# Substitutions in a minibinder against a Pseudomonas fibronectin type-III domain

The target is a fibronectin type-III domain-containing protein from Pseudomonas.

Target sequence: MKHDEADKATTIPNAPRRLSQAGQSQYTIILAWQISDNVRPDQIAGHTFKVTAVATGQPQFVPATQVKPDGRGWYQHEIGVSGGSRPVYFNVQVRAQASNGEYGPFCPVVVCNTSS

Starting binder sequence: MESEEEKAIRLAREHFEKNGMPFTPEIEAIQRKAVDQFEKGEALALAQDPVLSHKAQRLIFLFLKNYDDFMAQ

Predicted starting complex, target first:
């Protein structure tokens, strides 16, 4: 009869900010981002990427639950992807997960690519 | 009198020059858009721009990752 879940409701994080590609190799893309200013890092259980190959439309969901921000609030994660002798393009989005397990919304797509 | 936008672009040009990369009018336009996106908290969609080499994309990203340090000059 206590309303512990409602009383302990976690702020649902807004979409992550400033998603960008920080680097790449033939078979990896490196993403960098910051969390929304409606939450602090200690309110975040982790992040999940949606990575969709442009050529096929095939999505993957890639967890990044152990990533911690640097001293300027930047998160960074390397994602292994299918690659080849030419750059391969991916539509990439990320969302944060609140400490209670609920997900916030995905940010807008950033197109990322591998190197050749 | 230099606006914040003009200061950011002057510093980005210096950052490109220090790294041996030309700061063309096309790159300048992309840098201006990227600064605006950054200030609004928007995604930085650099990889789709056909004028950007990977090196230019990296320099724009590093400028924005360290924006407070650059703008404190």

The structures and binding effects described here are computed predictions, and experiments might show something different.

## Step 1: Phe38 to Thr, Glu42 to Leu, Asn66 to His

Phe38, in the binder's second helix, rests against target Arg18 and Trp74 and makes a backbone hydrogen bond to Arg18. Binder Glu42, in the following loop, grazes that arginine, while Asn66 in the third helix has no steady partner.

Predicted binding is much weaker, and the binder cannot be placed reliably. Losing the aromatic ring may matter, but the three substitutions cannot be separated here.

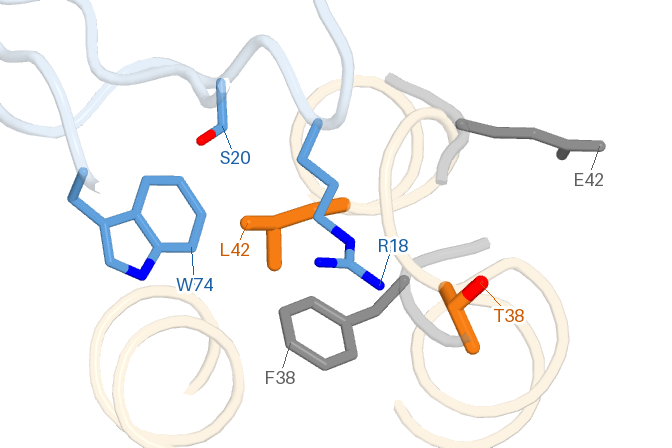
Phe38 to Thr and Glu42 to Leu are overlaid on the earlier pose, with old side chains gray, new ones orange, and target Arg18, Ser20 and Trp74 blue. Dashes in these pictures mark polar contacts in a single prediction; the description keeps to bonds found in a majority of the models.

## Step 2: Phe38 to Asp, Ala47 to Phe, His54 to Leu

Two other binder contacts change along with Phe38. Loop residue Ala47 touches target Cys112, and His54 in the third helix meets target Gln24 and Ser115 and hydrogen bonds to Asn113.

The result is much weaker predicted binding. No dependable arrangement emerges, and any of the three altered sites could be responsible.

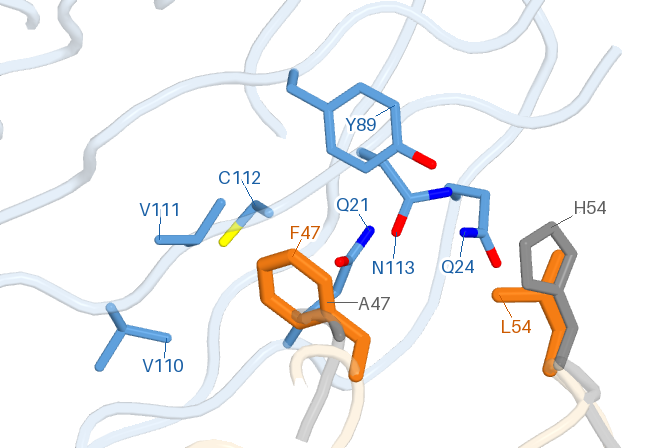
Ala47 to Phe and His54 to Leu appear with target Gln24, Cys112 and Asn113.

## Step 3: Phe38 to Asp

Here the only change turns the ring beside target Arg18 and Trp74 into a short, acidic side chain.

Predicted binding is far weaker, and the binder's position becomes uncertain. Aspartate could in principle pair with arginine, but this site seems to prefer a broad, nonpolar face.

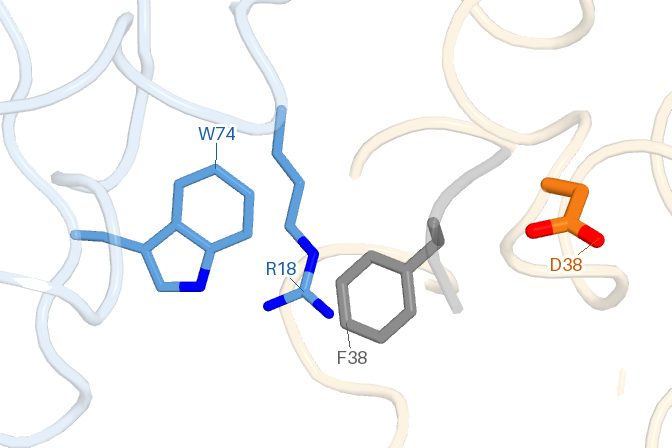
Phe38 to Asp is overlaid on the earlier pose beside target Arg18 and Trp74.

## Step 4: Ala43 to Leu, Ala47 to Lys, Asn66 to Leu

In the binder's loop, Ala43 lightly brushes target Arg18, Leu19 and Val110, and Ala47 sits against target Cys112. Binder Asn66 makes no lasting contact.

Together these substitutions make predicted binding much weaker, leaving no trustworthy complex. Both alanines grow considerably, so crowding along the loop is one possibility.

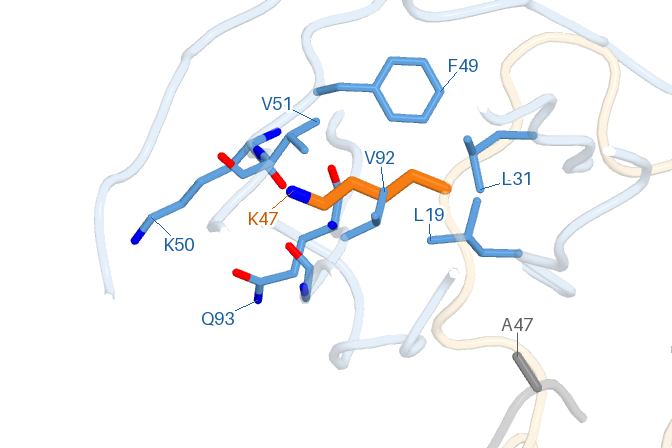
Ala47 to Lys is overlaid on the earlier pose, with target residues including Leu19, Leu31 and Val92.

## Step 5: Ala43 to Trp

The binder's methyl group near target Arg18, Leu19 and Val110 becomes a large double ring.

Binding is predicted to be far weaker, with no settled placement. The rigid indole probably needs more room than this site offers.

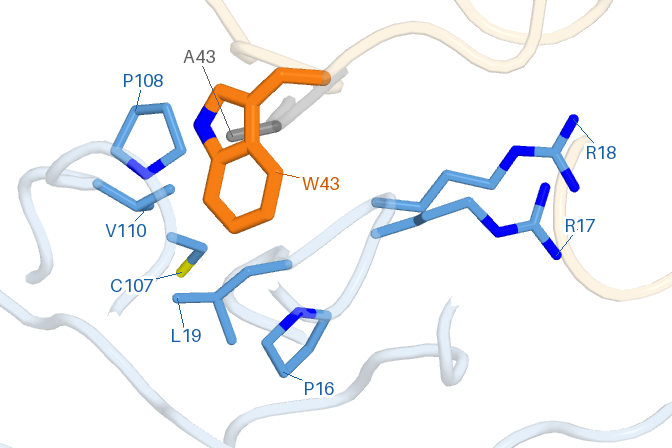
Ala43 to Trp is shown with target Arg18, Leu19, Pro108 and Val110.

## Step 6: Glu42 to Trp

Tryptophan now replaces the neighboring loop glutamate, which only skims target Arg18.

Predicted binding again becomes much weaker, and the geometry is unreliable. So faint a contact does not explain the loss, though added bulk or the removal of negative charge near arginine might.

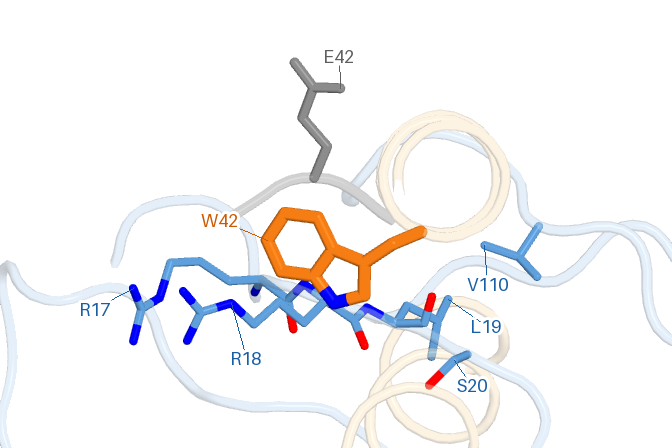
Glu42 to Trp is overlaid on the earlier pose near target Arg17, Arg18 and Leu19.

## Step 7: Phe38 to Gln

A neutral, flexible amide replaces the ring lying against target Arg18 and Trp74.

This gives much weaker predicted binding and no clear docking position. Since glutamine is uncharged, the loss with aspartate probably reflects the missing ring more than the added charge.

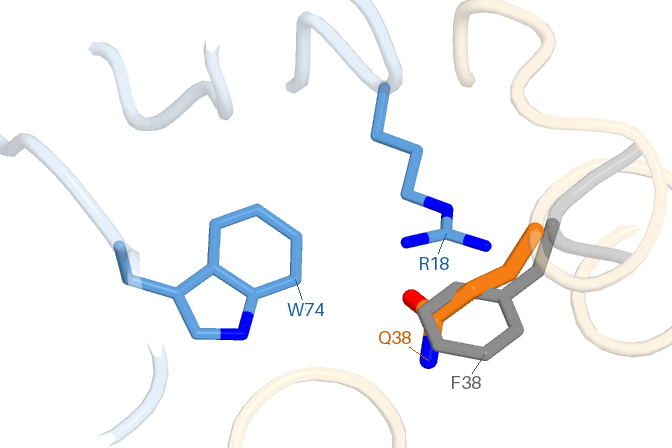
Phe38 to Gln appears beside target Arg18 and Trp74.

## Step 8: Ala43 to Asn

Binder Ala43, in glancing contact with target Arg18, Leu19 and Val110, gains a compact amide.

Predicted binding is much stronger, making this the best design so far. Asn43 hydrogen bonds to the target backbone at Leu19 and Pro108 and nestles against Leu19 and Val110. An amide can both donate and accept hydrogen bonds, and this one apparently has the size to bridge two stretches of target chain where tryptophan does not fit.

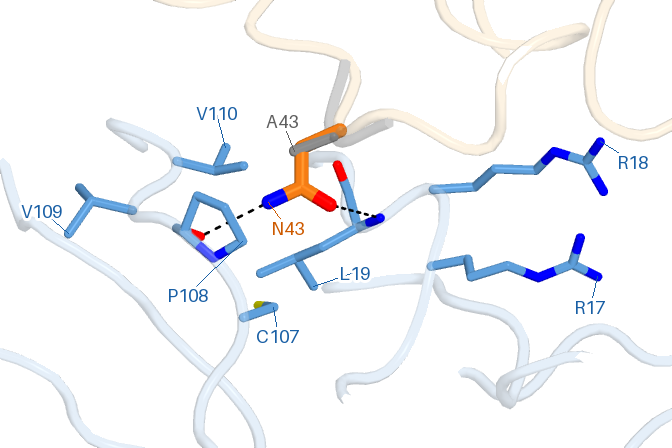
Ala43 to Asn is shown among target Arg18, Leu19, Pro108 and Val110.

## Step 9: Leu44 to Ser, Lys65 to Arg, Asp69 to Pro

In the Asn43 design, loop residue Leu44 shares a backbone hydrogen bond with target Leu19 and touches Ser20. On the binder's third helix, Lys65 lies against target Trp74 and makes a backbone hydrogen bond to it, while Asp69 forms a salt bridge with target Arg72.

The combination leaves predicted binding much weaker. Ser44 keeps the backbone bond but loses target Ser20, and Pro69 loses the salt bridge. Arg65 reaches target Asp70 and Gln76, and binder Phe61 and Asn66 also gain contacts. The losses presumably outweigh these gains, and proline may distort the helix.

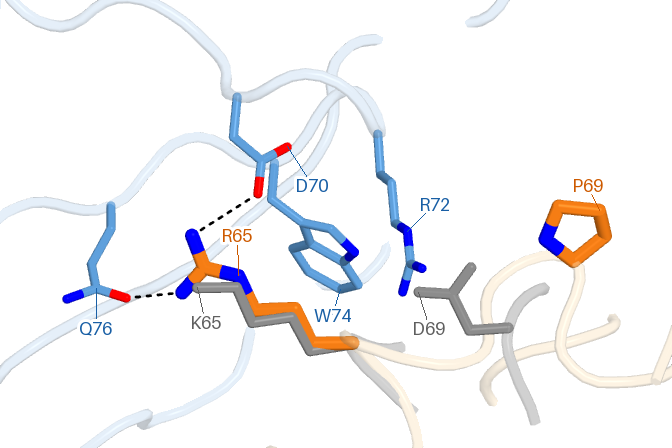
Lys65 to Arg and Asp69 to Pro appear with target Asp70, Arg72, Trp74 and Gln76.

## Step 10: Ala45 to Ser, Leu64 to Phe, Lys65 to Arg

Still in the Asn43 design, loop residue Ala45 just reaches target Val110. Binder Leu64 grazes target Trp74, which Lys65 contacts more fully.

Predicted binding is stronger, and all three substitutions carry forward. Ser45 lies against target Val110 and hydrogen bonds to the backbone of Val111. Arg65 retains target Trp74, adding a salt bridge to Asp70 and a hydrogen bond to Gln76, while Phe64 remains a marginal contact. Elsewhere, binder Ala47 gains target Asn113 and Leu44 loses target Ser20. The new polar bonds plausibly help, but this step isolates none of them.

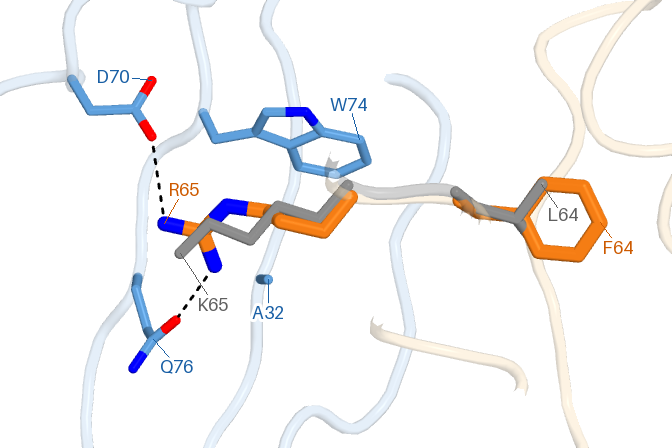
Lys65 to Arg and Leu64 to Phe are shown with target Ala32, Asp70, Trp74 and Gln76.

## Step 11: Glu39 to Tyr, Phe61 to Leu

Glu39 in the binder's second helix brushes target Arg18, and Phe61 in the third covers target Ala22 and Ala32.

Against the best design so far, predicted binding is much weaker. Tyr39 stays peripheral, Leu61 only skims target Ser20, Gln21 and Ala22, and binder Asn43, Ser45 and Ala47 each lose an interaction. Leucine may be too small to cover the flat alanine patch, although Tyr39 could contribute.

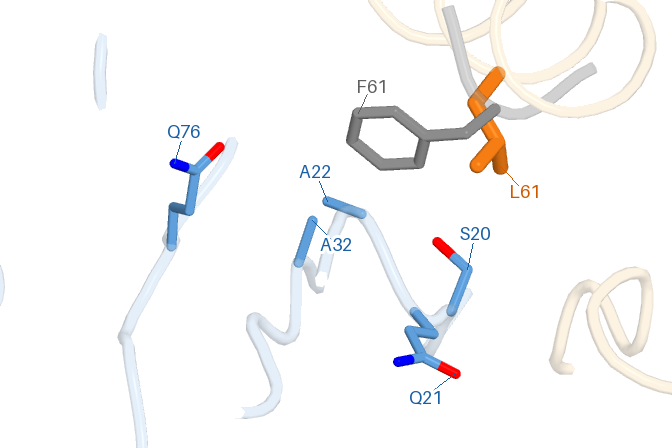
Phe61 to Leu appears with target Ser20, Gln21, Ala22 and Ala32.

## Step 12: Asn43 to Ala, Phe61 to Ser

Binder Asn43 now hydrogen bonds to the target backbone at Arg18, Leu19 and Pro108, while Phe61 lies over the two target alanines.

Much weaker predicted binding follows. Ala43 retains only a contact with target Leu19, Ser61 hardly reaches the surface, and binder His54 and Arg58 lose their hold on target Gln24 and Ala22, respectively. Two anchors appear to be removed at once.

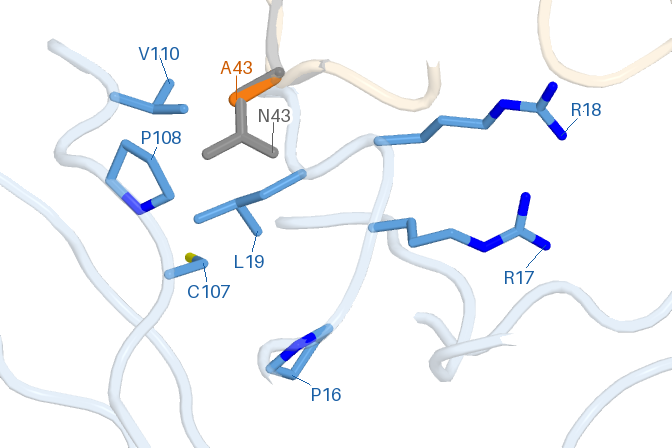
Asn43 to Ala is shown with target Arg18, Leu19, Pro108 and Val110.

## Step 13: Arg65 to Lys

Binder Arg65, which engages target Asp70, Trp74 and Gln76, returns to lysine.

Predicted binding is essentially unchanged, and the best design so far keeps arginine. Lysine preserves the salt bridge and the Trp74 contacts, losing only the Gln76 hydrogen bond. Either long, positive side chain seems adequate, which suggests that the gain in step 10 owes more to Ser45, Phe64 or both.

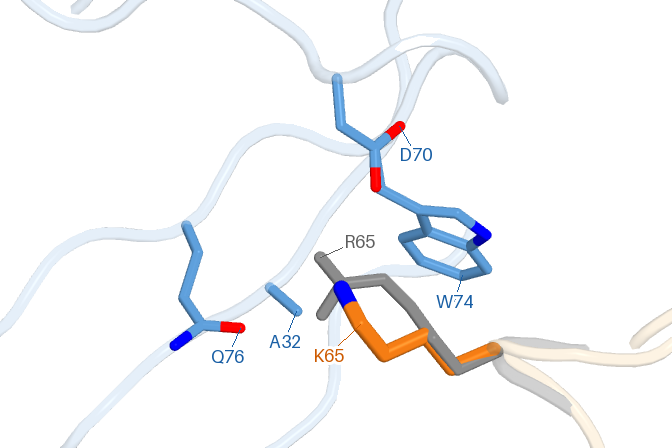
Arg65 to Lys appears beside target Asp70, Trp74 and Gln76.

## Step 14: Ser45 to Tyr

Binder Ser45 touches target Val110 and hydrogen bonds to the backbone of Val111.

With tyrosine, predicted binding is weaker. The Val110 contact survives, but the hydrogen bond disappears and other contacts shift. Tyrosine probably holds its hydroxyl too far from the loop to reach the same backbone group.

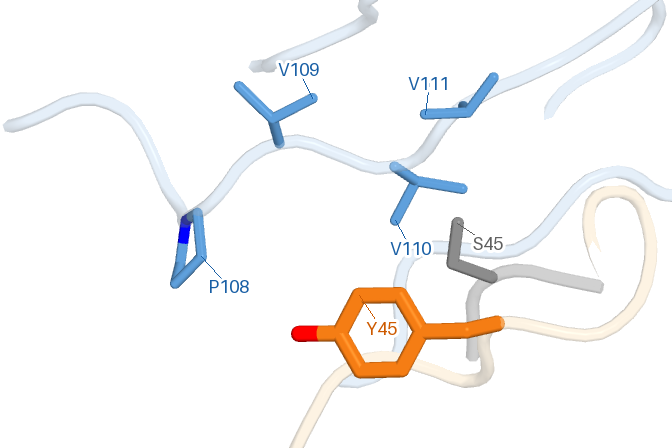
Ser45 to Tyr is shown along target Pro108 through Val111.

## Step 15: Arg58 to Tyr

Arg58, on the binder's third helix, hydrogen bonds to the backbone of target Ala22.

The substitution leaves predicted binding about the same and is not carried forward. Tyr58 merely grazes Ala22, so the lost bond seems to contribute little.

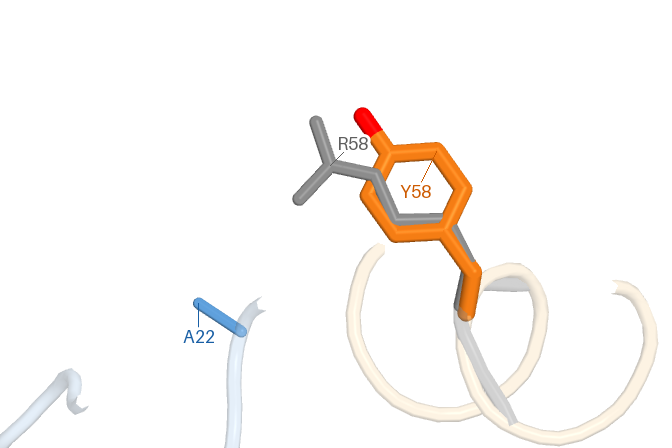
Arg58 to Tyr appears next to target Ala22.

## Step 16: Phe38 to Tyr, Gly41 to Glu

Binder Phe38 rests against target Arg18 and Trp74, and loop residue Gly41 shares a backbone hydrogen bond with that arginine.

Predicted binding is far weaker, with no credible placement of the binder. The extra hydroxyl may not fit, or the loop may need a backbone shape that glycine adopts most easily. The two effects cannot be told apart.

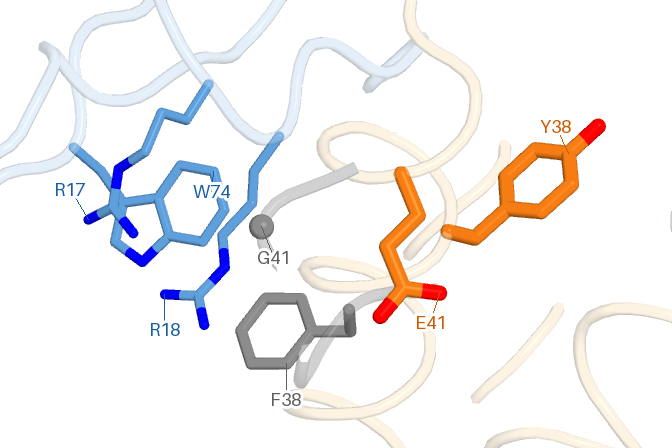
Phe38 to Tyr and Gly41 to Glu are overlaid on the earlier pose near target Arg17, Arg18 and Trp74.

## Step 17: Phe38 to Trp, Arg65 to Lys

Both binder residues contact target Trp74. Phe38 also meets target Arg18, and Arg65 meets target Asp70 and Gln76.

The pair gives weaker predicted binding. Trp38 keeps phenylalanine's contacts, but Lys65 holds only Trp74, and binder His54 loses its hydrogen bond to target Gln24. Because lysine alone is neutral in step 13, the larger ring is the likelier cause, perhaps by shifting how the binder sits.

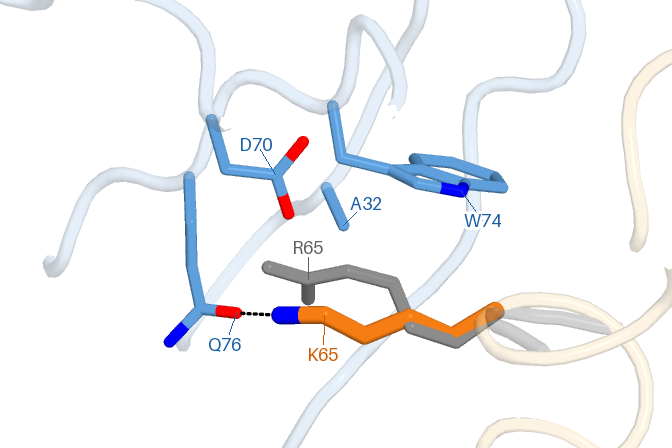
Arg65 to Lys is shown with target Ala32, Asp70, Trp74 and Gln76.

## Step 18: Phe38 to Gln, Phe61 to Leu

This step replaces two binder rings, one against target Arg18 and Trp74 and the other over target Ala22 and Ala32.

Binding is predicted to be much weaker, and the complex is poorly defined. Gln38 alone has this effect in step 7, so the share due to Leu61 is unknown.

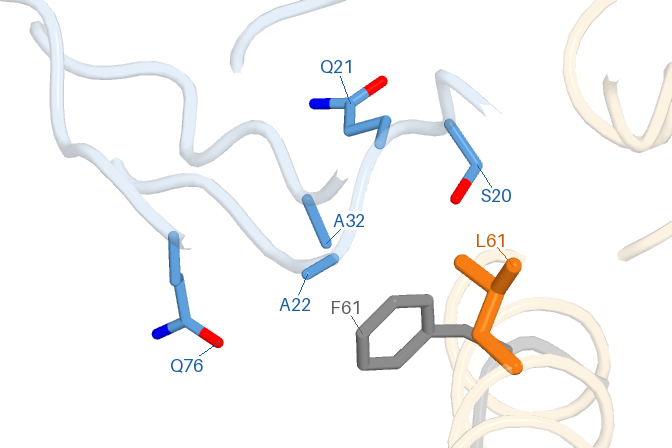
Phe61 to Leu is drawn with target Ser20, Gln21, Ala22 and Ala32.

## Step 19: Glu5 to Lys, Asp49 to Tyr

Neither Glu5, in the binder's first helix, nor Asp49, in its loop, contacts the target steadily.

Predicted binding is stronger, and both substitutions are kept. The new side chains also lack steady partners. Binder Leu44 and Phe61 gain contact with target Ser20, and Phe64 with target Arg18. Meanwhile Phe38 loses target Trp74, and the hydrogen bonds to target Gln24 and Gln76 disappear. These mixed shifts do not clearly explain the gain, which may be an indirect effect of charge or loop shape.

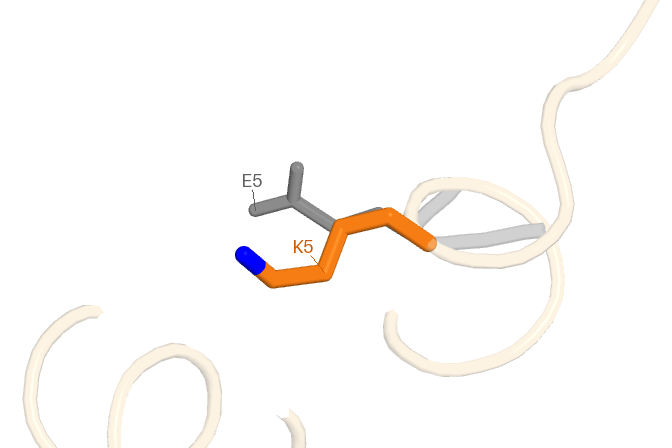
Glu5 to Lys is shown with no target residue close enough to draw.

## The final design and what the target wants

The best design overall carries Glu5 to Lys, Ala43 to Asn, Ala45 to Ser, Asp49 to Tyr, Leu64 to Phe and Lys65 to Arg. Its predicted binding is much stronger than that of the start, and its interface is modelled with confidence.

Final binder sequence: MESEKEKAIRLAREHFEKNGMPFTPEIEAIQRKAVDQFEKGENLSLAQYPVLSHKAQRLIFLFFRNYDDFMAQ

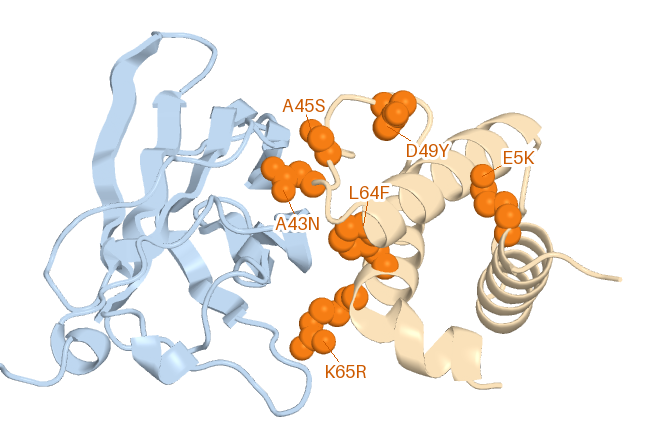
The final complex shows the target in pale blue and the binder in pale orange, with side chains that differ from the start as orange spheres.

The predictions favor a binder loop whose compact polar side chains hydrogen bond to the target's backbone. Asn43, bridging target Arg18, Leu19 and Pro108, is the clearest gain, and Ser45 appears to play a similar role at target Val111. Binder Leu44 and Ala47 add close contacts alongside them. Bulky replacements at binder positions 42, 43 and 45 are disfavored.

On the helices, the predictions favor phenylalanine at position 38, against target Arg18. Aspartate and glutamine are costly there, and even tryptophan seems less suitable. Phe61 over target Ala22 and Ala32 also looks worth preserving, as does Gly41 in the loop, although neither is changed alone. Binder Phe64 ends up against target Arg18, Ser20 and Trp74.

Toward the end of the third helix, the favored designs match charges: arginine or lysine at position 65 faces target Asp70 and lies along Trp74, while Asp69 pairs with target Arg72. The hydrogen bonds from binder Arg58 to target Ala22 and from Arg65 to target Gln76 appear dispensable, so a bond seen in a model does not by itself imply stronger predicted binding.